The surface this binder covers mixes greasy and aromatic patches with charged ones: basic side chains lie toward one side, and an acidic stretch runs near the chain's end. It belongs to a GFA family protein from Rhodospirillales, and the binder is an antibody Fv. Models proposed the interfaces here and scoring them gave the binding effects; nothing was measured, so real binding remains unknown.

Target: MTTGTCHCGAVKVTLAEQPAWVSDCNCSICRRYGVLWSYFTAKTVKTEASPEALARYSWGRKQLNFVHCKSCGCVMWWERAMPDPEKKMGVNMRMFDPAVLAAAQVEKLDGASDW

Starting design: VH: QVQLVQSGAEVKKPGASVKVSCKASGYEFTDHSISWVRQAPGQGLEWMGVIRRYYPPKYAQKLQGRVTMTTDTSTSTAYMELRSLRSDDTAVYYCARKFDFEEIVWGQGTTVTVSS VL: DIQMTQSPSSLSASVGDRVTITCRASEDPALFLSWYQQKPGKAPKLLIYAHDDEDTGVPSRFSGSGSGTDFTLTISSLQPEDFATYYCQQRHTNYTFGQGTKLEIK

Folding the sequences together gives this model.
């Protein structure tokens, strides 16, 4: 098990296993966040935060929420707006011990070309 | 309402060029990509390439050297030009783009017929 | 470019049947694989993205699965409106399509 936190510690994410790879996506939102994602079935990800510690950003048809700590602004994960424990969510691996990222293979994703 | 409206059908001779337009409306044109896909009669879908802001276009290897994709942001229009046309370039040409996270909006298609 | 090979090229089935269509990539597309449905004279419709996530409004009888280079689209109980041509597409680099699988009524 491995746990990541936002900078202020109000939001925590716990994974059963650390990922073998992370995606470095260059799409519009991902390049602005500077995030490295790993993807997990939502039921396998434990999140710990008071409800008021979280804020959400979405746009367009609002099918996803990008969840960040309201206090320190760290982007923690994205999740489906209609929750489904069997579907994927993305976890910001920059919120974990740097050794977790150092052990992971970085996969460049051309999200800017995604149609 | 988001729409992609393509230019009309074209009949061309071998060796000519064709330039198909794809006008976007109902959203901000910037930061989104436009892909081009064609389908010959009775055949499967063939990805041709993609143009996106801030990056060079990418083209399918088979078409490299014959295709040019451009945009005009002032008119919210994407263009696909295919040169040195051959009879096997006869197809319906589609533009498409991701509008929202999971939504793909398609143009209506442009039939290009290449015959002598 | 990553080459996508679909199997079978065509398939006859009856309403109510369970149908599977497979797609093999020449290189691992890192889960970035989509499935589309296309009816004659229409633009393709997205069914599955990220190999196993259904697009909004897609009936629950459609499911995707797979890993590495091998991926499967399953229709658990075929309906009359499901007779169409199905394409996989890798969306990792240069977005190539499989050659298609035509699903016809028996």
């Amino acid at each position: 098990m491995t746990t990541g936190t936002c900078h202020c510690g109000a939001v925590k994410v716990t994974l059963a296993e650390q990922p073998a790879w992370v995606s470095d996506c260059n799409c519009s939102i991902c390049r602005r966040y500077g995030v490295l994602w790993s993807y997990f079935t939502a039921k396998t990800v434990k999140t710990e935060a008071s409800p008021e510690a979280l804020a959400r950003y979405s746009w367009g048809r609002k099918q996803l929420n990008f969840v960040h700590c309201k206090s320190c602004g760290c982007v923690m994960w994205w999740e489906r707006a209609m929750p489904d424990p069997e579907k994927k969510m993305g976890v910001n691996m920059r919120m974990f011990d740097p050794a977790v990222l150092a052990a992971a293979q970085v996969e460049k994703l051309d999200g800017a070309s995604d149609w | 309402q988001v729409q992609l409206v393509q230019s009309g059908a074209e009949v061309k001779k071998p060796g000519a060029s064709v330039k198909v337009s794809c006008k976007a409306s109902g959203y901000e044109f910037t930061d989104h990509s436009i892909s081009w896909v064609r389908q010959a009669p009775g055949q499967g879908l063939e990805w041709m390439g993609v143009i996106r802001r801030y990056y060079p276009p990418k083209y399918a290897q088979k078409l490299q050297g014959r295709v040019t994709m451009t945009t005009d942001t002032s008119t919210s229009t994407a263009y696909m030009e295919l040169r040195s046309l051959r009879s096997d370039d006869t197809a319906v040409y589609y533009c498409a783009r991701k509008f929202d996270f999971e939504e793909i909006v398609w143009g209506q298609g442009t039939t290009v017929t290449v015959s002598s | 470019d990553i080459q996508m090979t679909q199997s079978p090229s065509s398939l006859s089935a009856s309403v109510g049947d369970r149908v599977t269509i497979t797609c093999r990539a020449s290189e691992d597309p890192a889960l970035f694989l989509s499935w589309y449905q296309q009816k004659p004279g229409k633009a393709p419709k997205l069914l599955i993205y990220a190999h196993d996530d259904e697009d909004t409004g897609v009936p629950s009888r459609f499911s995707g699965s797979g890993s590495g280079t091998d991926f499967t689209l399953t229709i658990s109980s075929l309906q009359p409106e499901d007779f169409a041509t199905y394409y996989c597409q890798q969306r990792h680099t240069n977005y190539t399509f499989g050659q298609g699988t035509k699903l016809e009524i028996k």

Numbering runs sequentially along each chain shown. H: and L: mark the binder's heavy and light chains; residues without a prefix belong to the target. At the start, the heavy chain mainly meets Arg61, Leu64 and the stretch from Asp110 to Trp115. The light chain reaches Trp21, Arg80, Lys87, Lys88 and Leu109, and also touches Asp110, Ser113 and Asp114. Each candidate below is compared with the parent, the best design so far.

### Candidate 1: H:Glu103 and L:Tyr95

What happens with H:Glu103Gln and L:Tyr95His together? In CDR-H3, H:Glu103 forms a salt bridge with Arg61. In CDR-L3, L:Tyr95 hydrogen-bonds to the backbone of Asp110 and packs against Ser113 and Asp114.

Prediction: binding is expected to stay about level, and the parent is kept. H:Gln103 only grazes Arg61, and L:His95 keeps just Ser113. Elsewhere, L:Asp53 gains a salt bridge with Arg80, which may help offset the lost charge pairing.

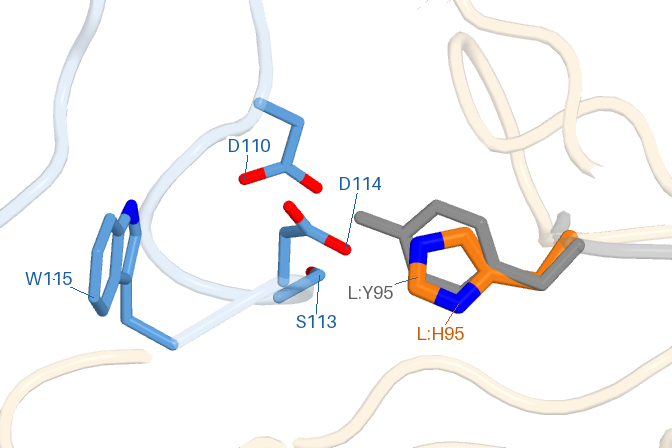
L:Tyr95His near Asp110, Ser113, Asp114 and Trp115, with the old side chain gray, the new one orange and the target's residues blue. The close-ups each come from a single predicted structure, whose polar contacts are dashed; only those that persist from model to model count as bonds in the text.

### Candidate 2: H:Lys58 and L:Gln89

Can H:Lys58Leu and L:Gln89Met serve this surface? H:Lys58, in CDR-H2, forms a salt bridge with Asp110. L:Gln89, in CDR-L3, has no lasting target contact.

Prediction: the pair is predicted to diminish binding, so the parent stays. Neither new side chain is placed reliably. A likely factor is that uncharged leucine cannot pair with acidic Asp110, though the two replacements are not separated.

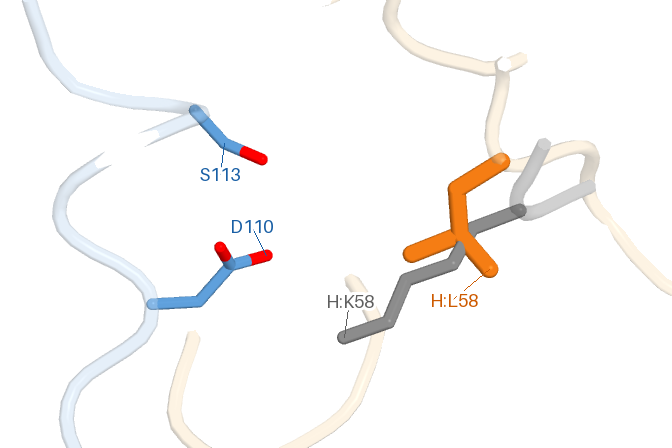
H:Lys58Leu near Asp110 and Ser113.

### Candidate 3: H:Phe101 and L:Tyr95

How do H:Phe101Met and L:Tyr95Lys compare with the parent? H:Phe101, in CDR-H3, packs against Leu64. L:Tyr95 has the same Asp110, Ser113 and Asp114 contacts as before.

Prediction: no clear change in binding is expected, and the parent remains. H:Met101 still covers Leu64, while L:Lys95 keeps the hydrogen bond to Asp110's backbone and shifts its packing to Trp115. Methionine is greasy, as phenylalanine is, which probably suits Leu64.

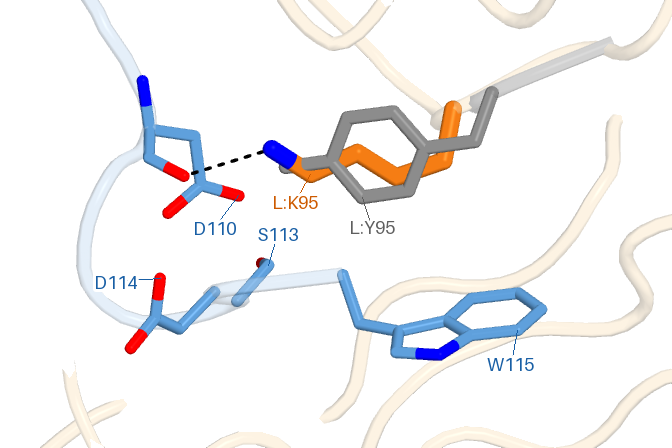
L:Tyr95Lys near Asp110, Ser113, Asp114 and Trp115.

### Candidate 4: H:Lys58 and L:Ala30

What do H:Lys58Arg and L:Ala30Trp do? H:Lys58 holds its salt bridge with Asp110; L:Ala30, in CDR-L1, makes only slight contact with Trp21.

Prediction: together they are predicted to boost binding, and this candidate becomes the parent. H:Arg58 retains the salt bridge. L:Trp30 packs against Trp21, Gln105 and Glu107 and hydrogen-bonds to Glu107. The larger aromatic side chain probably helps by covering more of the target, but the pair is scored as one.

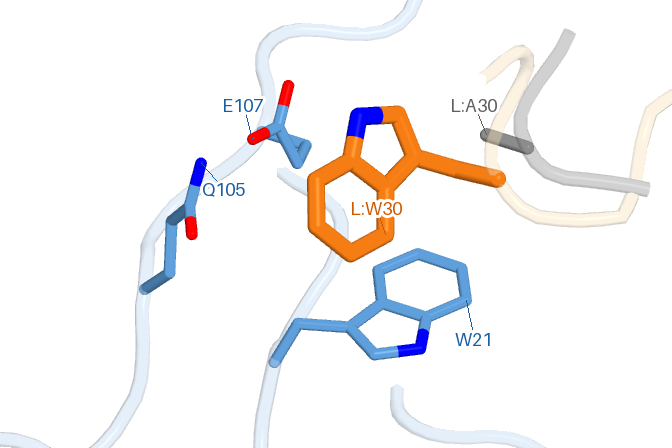
L:Ala30Trp near Trp21, Gln105 and Glu107.

### Candidate 5: H:Asp100 and L:Tyr49

Do H:Asp100Leu and L:Tyr49Lys fit? H:Asp100, in CDR-H3, packs on Arg61 and Gln63 and hydrogen-bonds to Gln63. L:Tyr49, a framework residue, hydrogen-bonds to Arg80.

Prediction: a large loss of binding is expected, and the parent stays. The model settles on no trustworthy placement for either new residue. One plausible problem is charge: L:Lys49 would put a positive group where the parent meets positive Arg80.

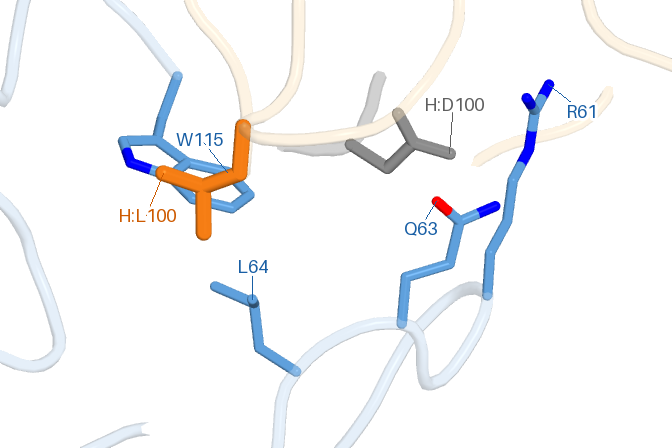
H:Asp100Leu, with the variant laid onto the earlier design's pose, near Arg61, Gln63, Leu64 and Trp115.

### Candidate 6: H:Val50 and H:Arg52

What follows from H:Val50Ser and H:Arg52Tyr, both in CDR-H2? H:Val50 packs on Ser113. H:Arg52 forms a salt bridge with Asp110, packs on Ala112 and Ser113, and hydrogen-bonds to Ser113.

Prediction: this candidate is predicted to diminish binding; the parent is unchanged. H:Ser50 has only marginal contact with Ser113, and H:Tyr52 packs on Ala112 alone. Tyrosine's lack of positive charge probably matters beside Asp110, though H:Val50Ser may contribute.

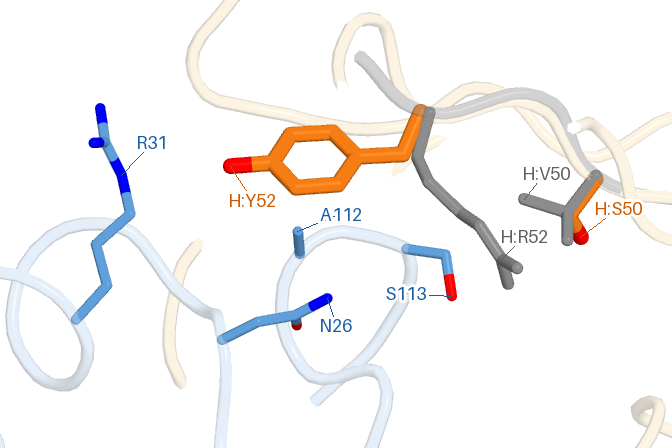
H:Arg52Tyr and H:Val50Ser, with the old binder laid onto the new pose, near Asn26, Arg31, Ala112 and Ser113.

### Candidate 7: H:Asp100 and L:Ala50

How does the interface respond to H:Asp100His and L:Ala50Tyr? H:Asp100 packs on Arg61 and Gln63 and hydrogen-bonds to Gln63. L:Ala50, in CDR-L2, packs on Lys88 and hydrogen-bonds to it through its backbone.

Prediction: binding is predicted to receive a large boost, making this the new parent. H:His100 moves its packing to Trp115, while L:Tyr50 packs on Trp78 and Lys88. Two aromatic side chains meeting tryptophans is a likely reason, with the credit shared.

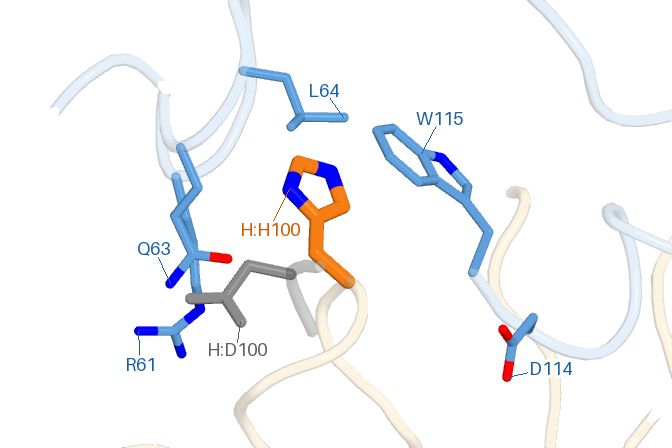
H:Asp100His near Arg61, Gln63, Leu64, Asp114 and Trp115.

### Candidate 8: H:Arg52 and H:Phe101

Can smaller side chains work in H:Arg52Asn and H:Phe101Val? H:Arg52 has its Asp110 salt bridge, a hydrogen bond to Ser113 and packing on Ala112. H:Phe101 packs on Leu64, Trp78 and Arg80.

Prediction: the two are predicted to diminish binding, and the parent holds. H:Asn52 hydrogen-bonds to Ala112's backbone but loses the salt bridge; H:Val101 has only light contact with Gln63, Leu64 and Arg80. Lost charge and lost bulk are both plausible causes.

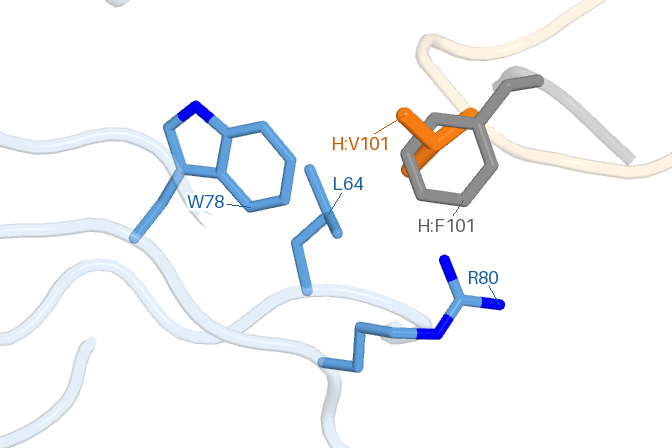
H:Phe101Val near Leu64, Trp78 and Arg80.

### Candidate 9: H:Tyr55 and L:Phe32

What if H:Tyr55His joins L:Phe32Tyr? H:Tyr55, in CDR-H2, packs on Asn26 and Ala112 and hydrogen-bonds to Asn26's backbone. L:Phe32, in CDR-L1, packs on Trp21, Tyr39 and Leu109.

Prediction: binding is expected to fall sharply, leaving the parent in place. No dependable position emerges for either replacement. Tyrosine's added polar hydroxyl may suit the greasy surroundings of L:Phe32 poorly, but H:Tyr55His could be equally responsible.

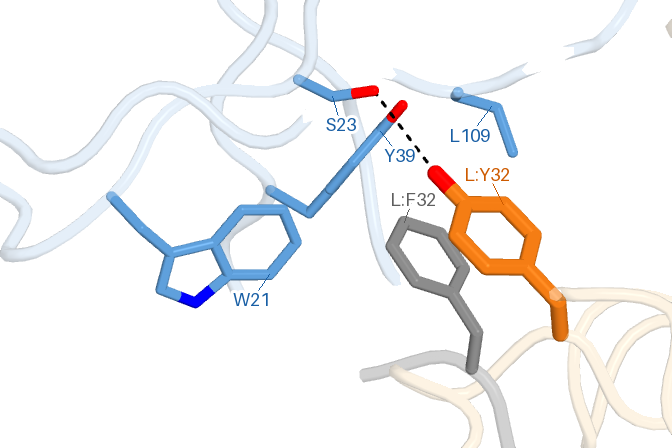
L:Phe32Tyr near Trp21, Ser23, Tyr39 and Leu109.

### Candidate 10: H:Phe99 and L:Tyr95

Where do H:Phe99Tyr and L:Tyr95Arg lead? H:Phe99, in CDR-H3, packs on Arg61. L:Tyr95 hydrogen-bonds to Asp110's backbone and packs on Ser113.

Prediction: the pair is predicted to diminish binding greatly, so the parent stays. Yet H:Tyr99 still packs on Arg61, and L:Arg95 hydrogen-bonds to the backbones of Asp110 and Asp114 while packing on Trp115. These contacts do not explain so large a loss.

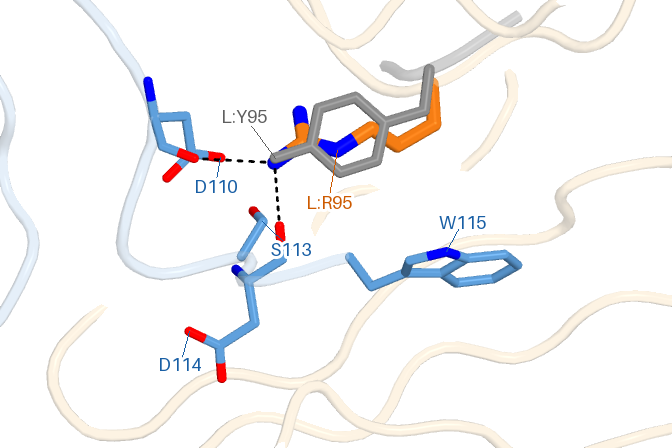
L:Tyr95Arg near Asp110, Ser113, Asp114 and Trp115.

### Candidate 11: H:Arg58 and L:His92

What is the effect of H:Arg58Lys with L:His92Ile? H:Arg58 forms a salt bridge with Asp110. L:His92, in CDR-L3, lightly brushes Glu107, Lys108, Leu109 and Asp110.

Prediction: this combination is predicted to boost binding and becomes the parent. H:Lys58 keeps the salt bridge. L:Ile92 packs on Glu107 and forms a backbone-to-backbone hydrogen bond with Asp110. The firmer CDR-L3 contacts may explain the gain, though the replacements are not tested apart.

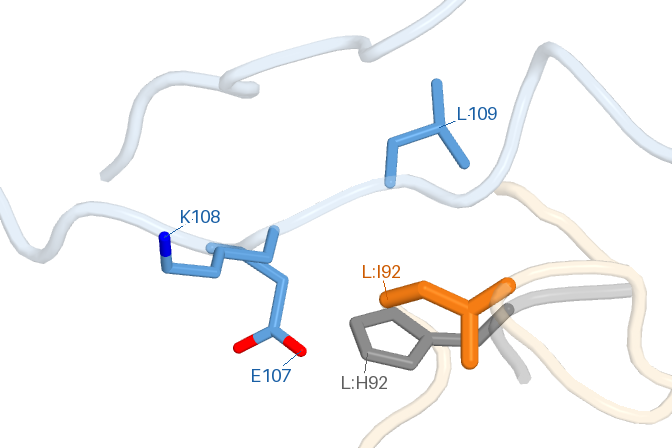
L:His92Ile near Glu107, Lys108 and Leu109.

### Candidate 12: H:Phe101 and L:Tyr49

Do H:Phe101His and L:Tyr49Leu preserve the interface? H:Phe101 packs on Leu64 and Trp78; L:Tyr49 packs on Arg80 and hydrogen-bonds to it.

Prediction: a severe drop in binding is expected, and the parent is retained. H:His101 still packs on Leu64 and Trp78, but L:Leu49 has little contact with Arg80. Leucine's side chain cannot hydrogen-bond, a likely part of the loss.

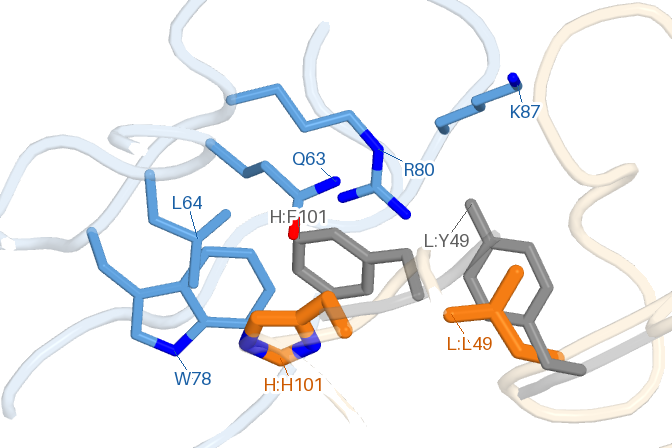
H:Phe101His and L:Tyr49Leu near Gln63, Leu64, Trp78, Arg80 and Lys87.

### Candidate 13: H:Tyr55 and H:Glu103

How do H:Tyr55Leu and H:Glu103Tyr fare? H:Tyr55 packs on Asn26 and Ala112 and hydrogen-bonds to Asn26's backbone. H:Glu103 forms its salt bridge with Arg61.

Prediction: binding is predicted to diminish, and the parent stays. H:Leu55 makes only faint contact with Asn26 and Ala112, as does H:Tyr103 with Arg61. Leucine's inability to replace the side-chain hydrogen bond probably contributes, but the pair leaves the blame open.

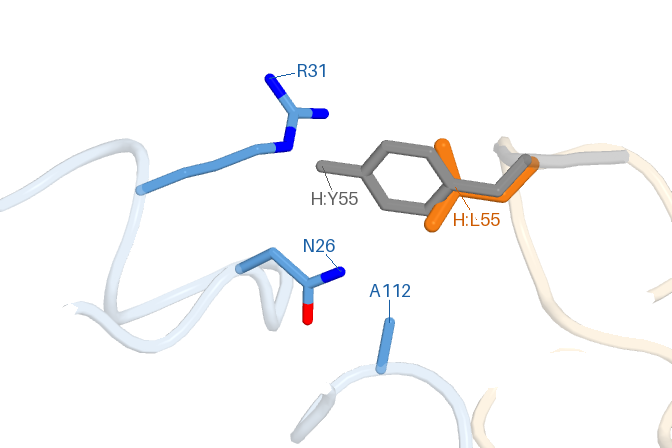
H:Tyr55Leu near Asn26, Arg31 and Ala112.

### Candidate 14: L:Trp30 and L:Arg91

What becomes of the interface with L:Trp30Asp and L:Arg91Val? L:Trp30 packs on Trp21, Gln105 and Glu107 and hydrogen-bonds to Glu107. L:Arg91, in CDR-L3, forms a salt bridge with Asp114.

Prediction: binding is predicted to diminish greatly; the parent is kept. Neither new side chain has a position worth trusting. Charge offers a likely reason: aspartate would place a negative group near Glu107, and valine cannot pair with Asp114.

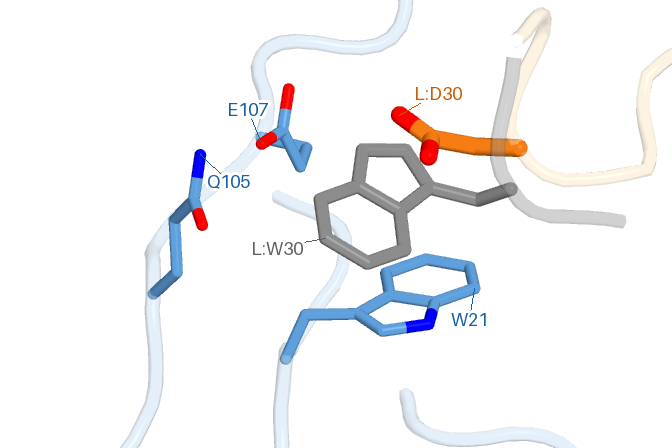
L:Trp30Asp near Trp21, Gln105 and Glu107.

### Candidate 15: H:Tyr54 and L:Trp30

And H:Tyr54Trp with L:Trp30Gly? H:Tyr54, in CDR-H2, lightly touches Ser28 and Arg31, while L:Trp30 has the same contacts as in the previous candidate.

Prediction: a large decrease in binding is expected, and the parent survives. H:Trp54 still has only light contact, now with Ser28, Arg31 and Arg32. L:Gly30 barely reaches Trp21, probably because glycine lacks the bulk to cover this patch.

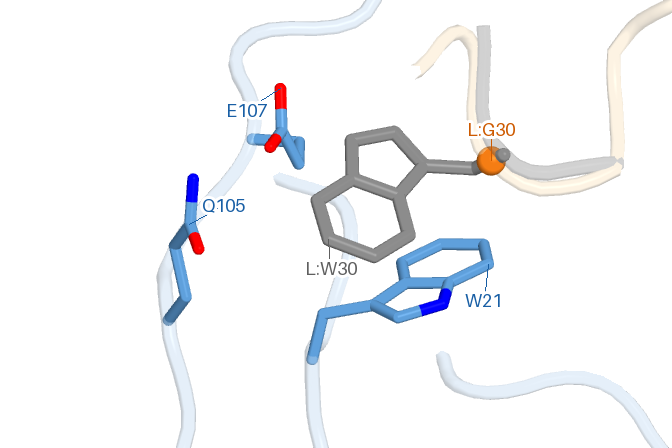
L:Trp30Gly near Trp21, Gln105 and Glu107.

### What the predictions favor

The overall best is the parent set by candidate 11, predicted to bind far better than the starting design. It carries H:His100, L:Trp30, L:Tyr50 and L:Ile92, with H:58 back to its original lysine.

Final design: VH: QVQLVQSGAEVKKPGASVKVSCKASGYEFTDHSISWVRQAPGQGLEWMGVIRRYYPPKYAQKLQGRVTMTTDTSTSTAYMELRSLRSDDTAVYYCARKFHFEEIVWGQGTTVTVSS VL: DIQMTQSPSSLSASVGDRVTITCRASEDPWLFLSWYQQKPGKAPKLLIYYHDDEDTGVPSRFSGSGSGTDFTLTISSLQPEDFATYYCQQRITNYTFGQGTKLEIK

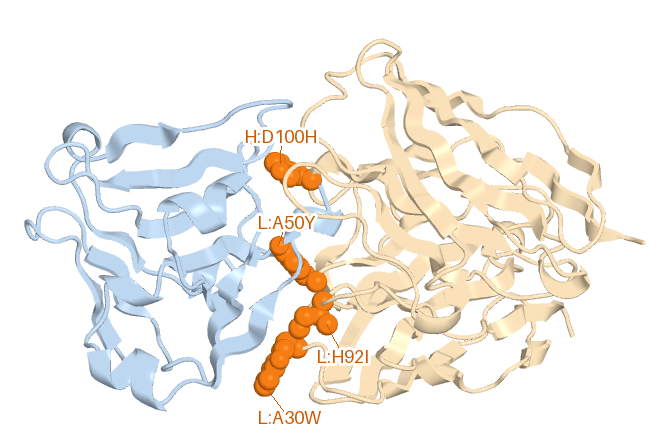
The whole final complex, with the target pale blue, the binder pale orange and the side chains that differ from the start shown as orange spheres.

Beside the target's acidic stretch, the predictions favor positive side chains. Lysine and arginine at H:58 both keep the Asp110 salt bridge. H:Arg52 also pairs with Asp110, and L:Arg91 with Asp114; candidates replacing either one lose ground.

Over Trp21, Gln105 and Glu107, a large aromatic at L:30 looks best, with aspartate and glycine best avoided. L:Phe32 adds greasy packing nearby, and L:Tyr50 covers Trp78 and Lys88. L:Ile92 suits its place beside Glu107.

Keep tyrosine at H:55 for Asn26 and Ala112, and at L:49 for Arg80: both replacements tried at each position sit in weaker candidates. At H:101, a sizeable greasy side chain suits Leu64; methionine holds level, while valine and histidine appear in losing pairs. At H:100, histidine is favored over aspartate, and leucine is a poor prospect.

Some positions give softer lessons. Glutamine at H:103 costs little despite losing the Arg61 salt bridge. L:95 accepts histidine or lysine in level pairs, yet arginine appears in a much weaker one for unclear reasons. Every candidate changes two residues, so these remain leads for single-replacement tests, not settled rules.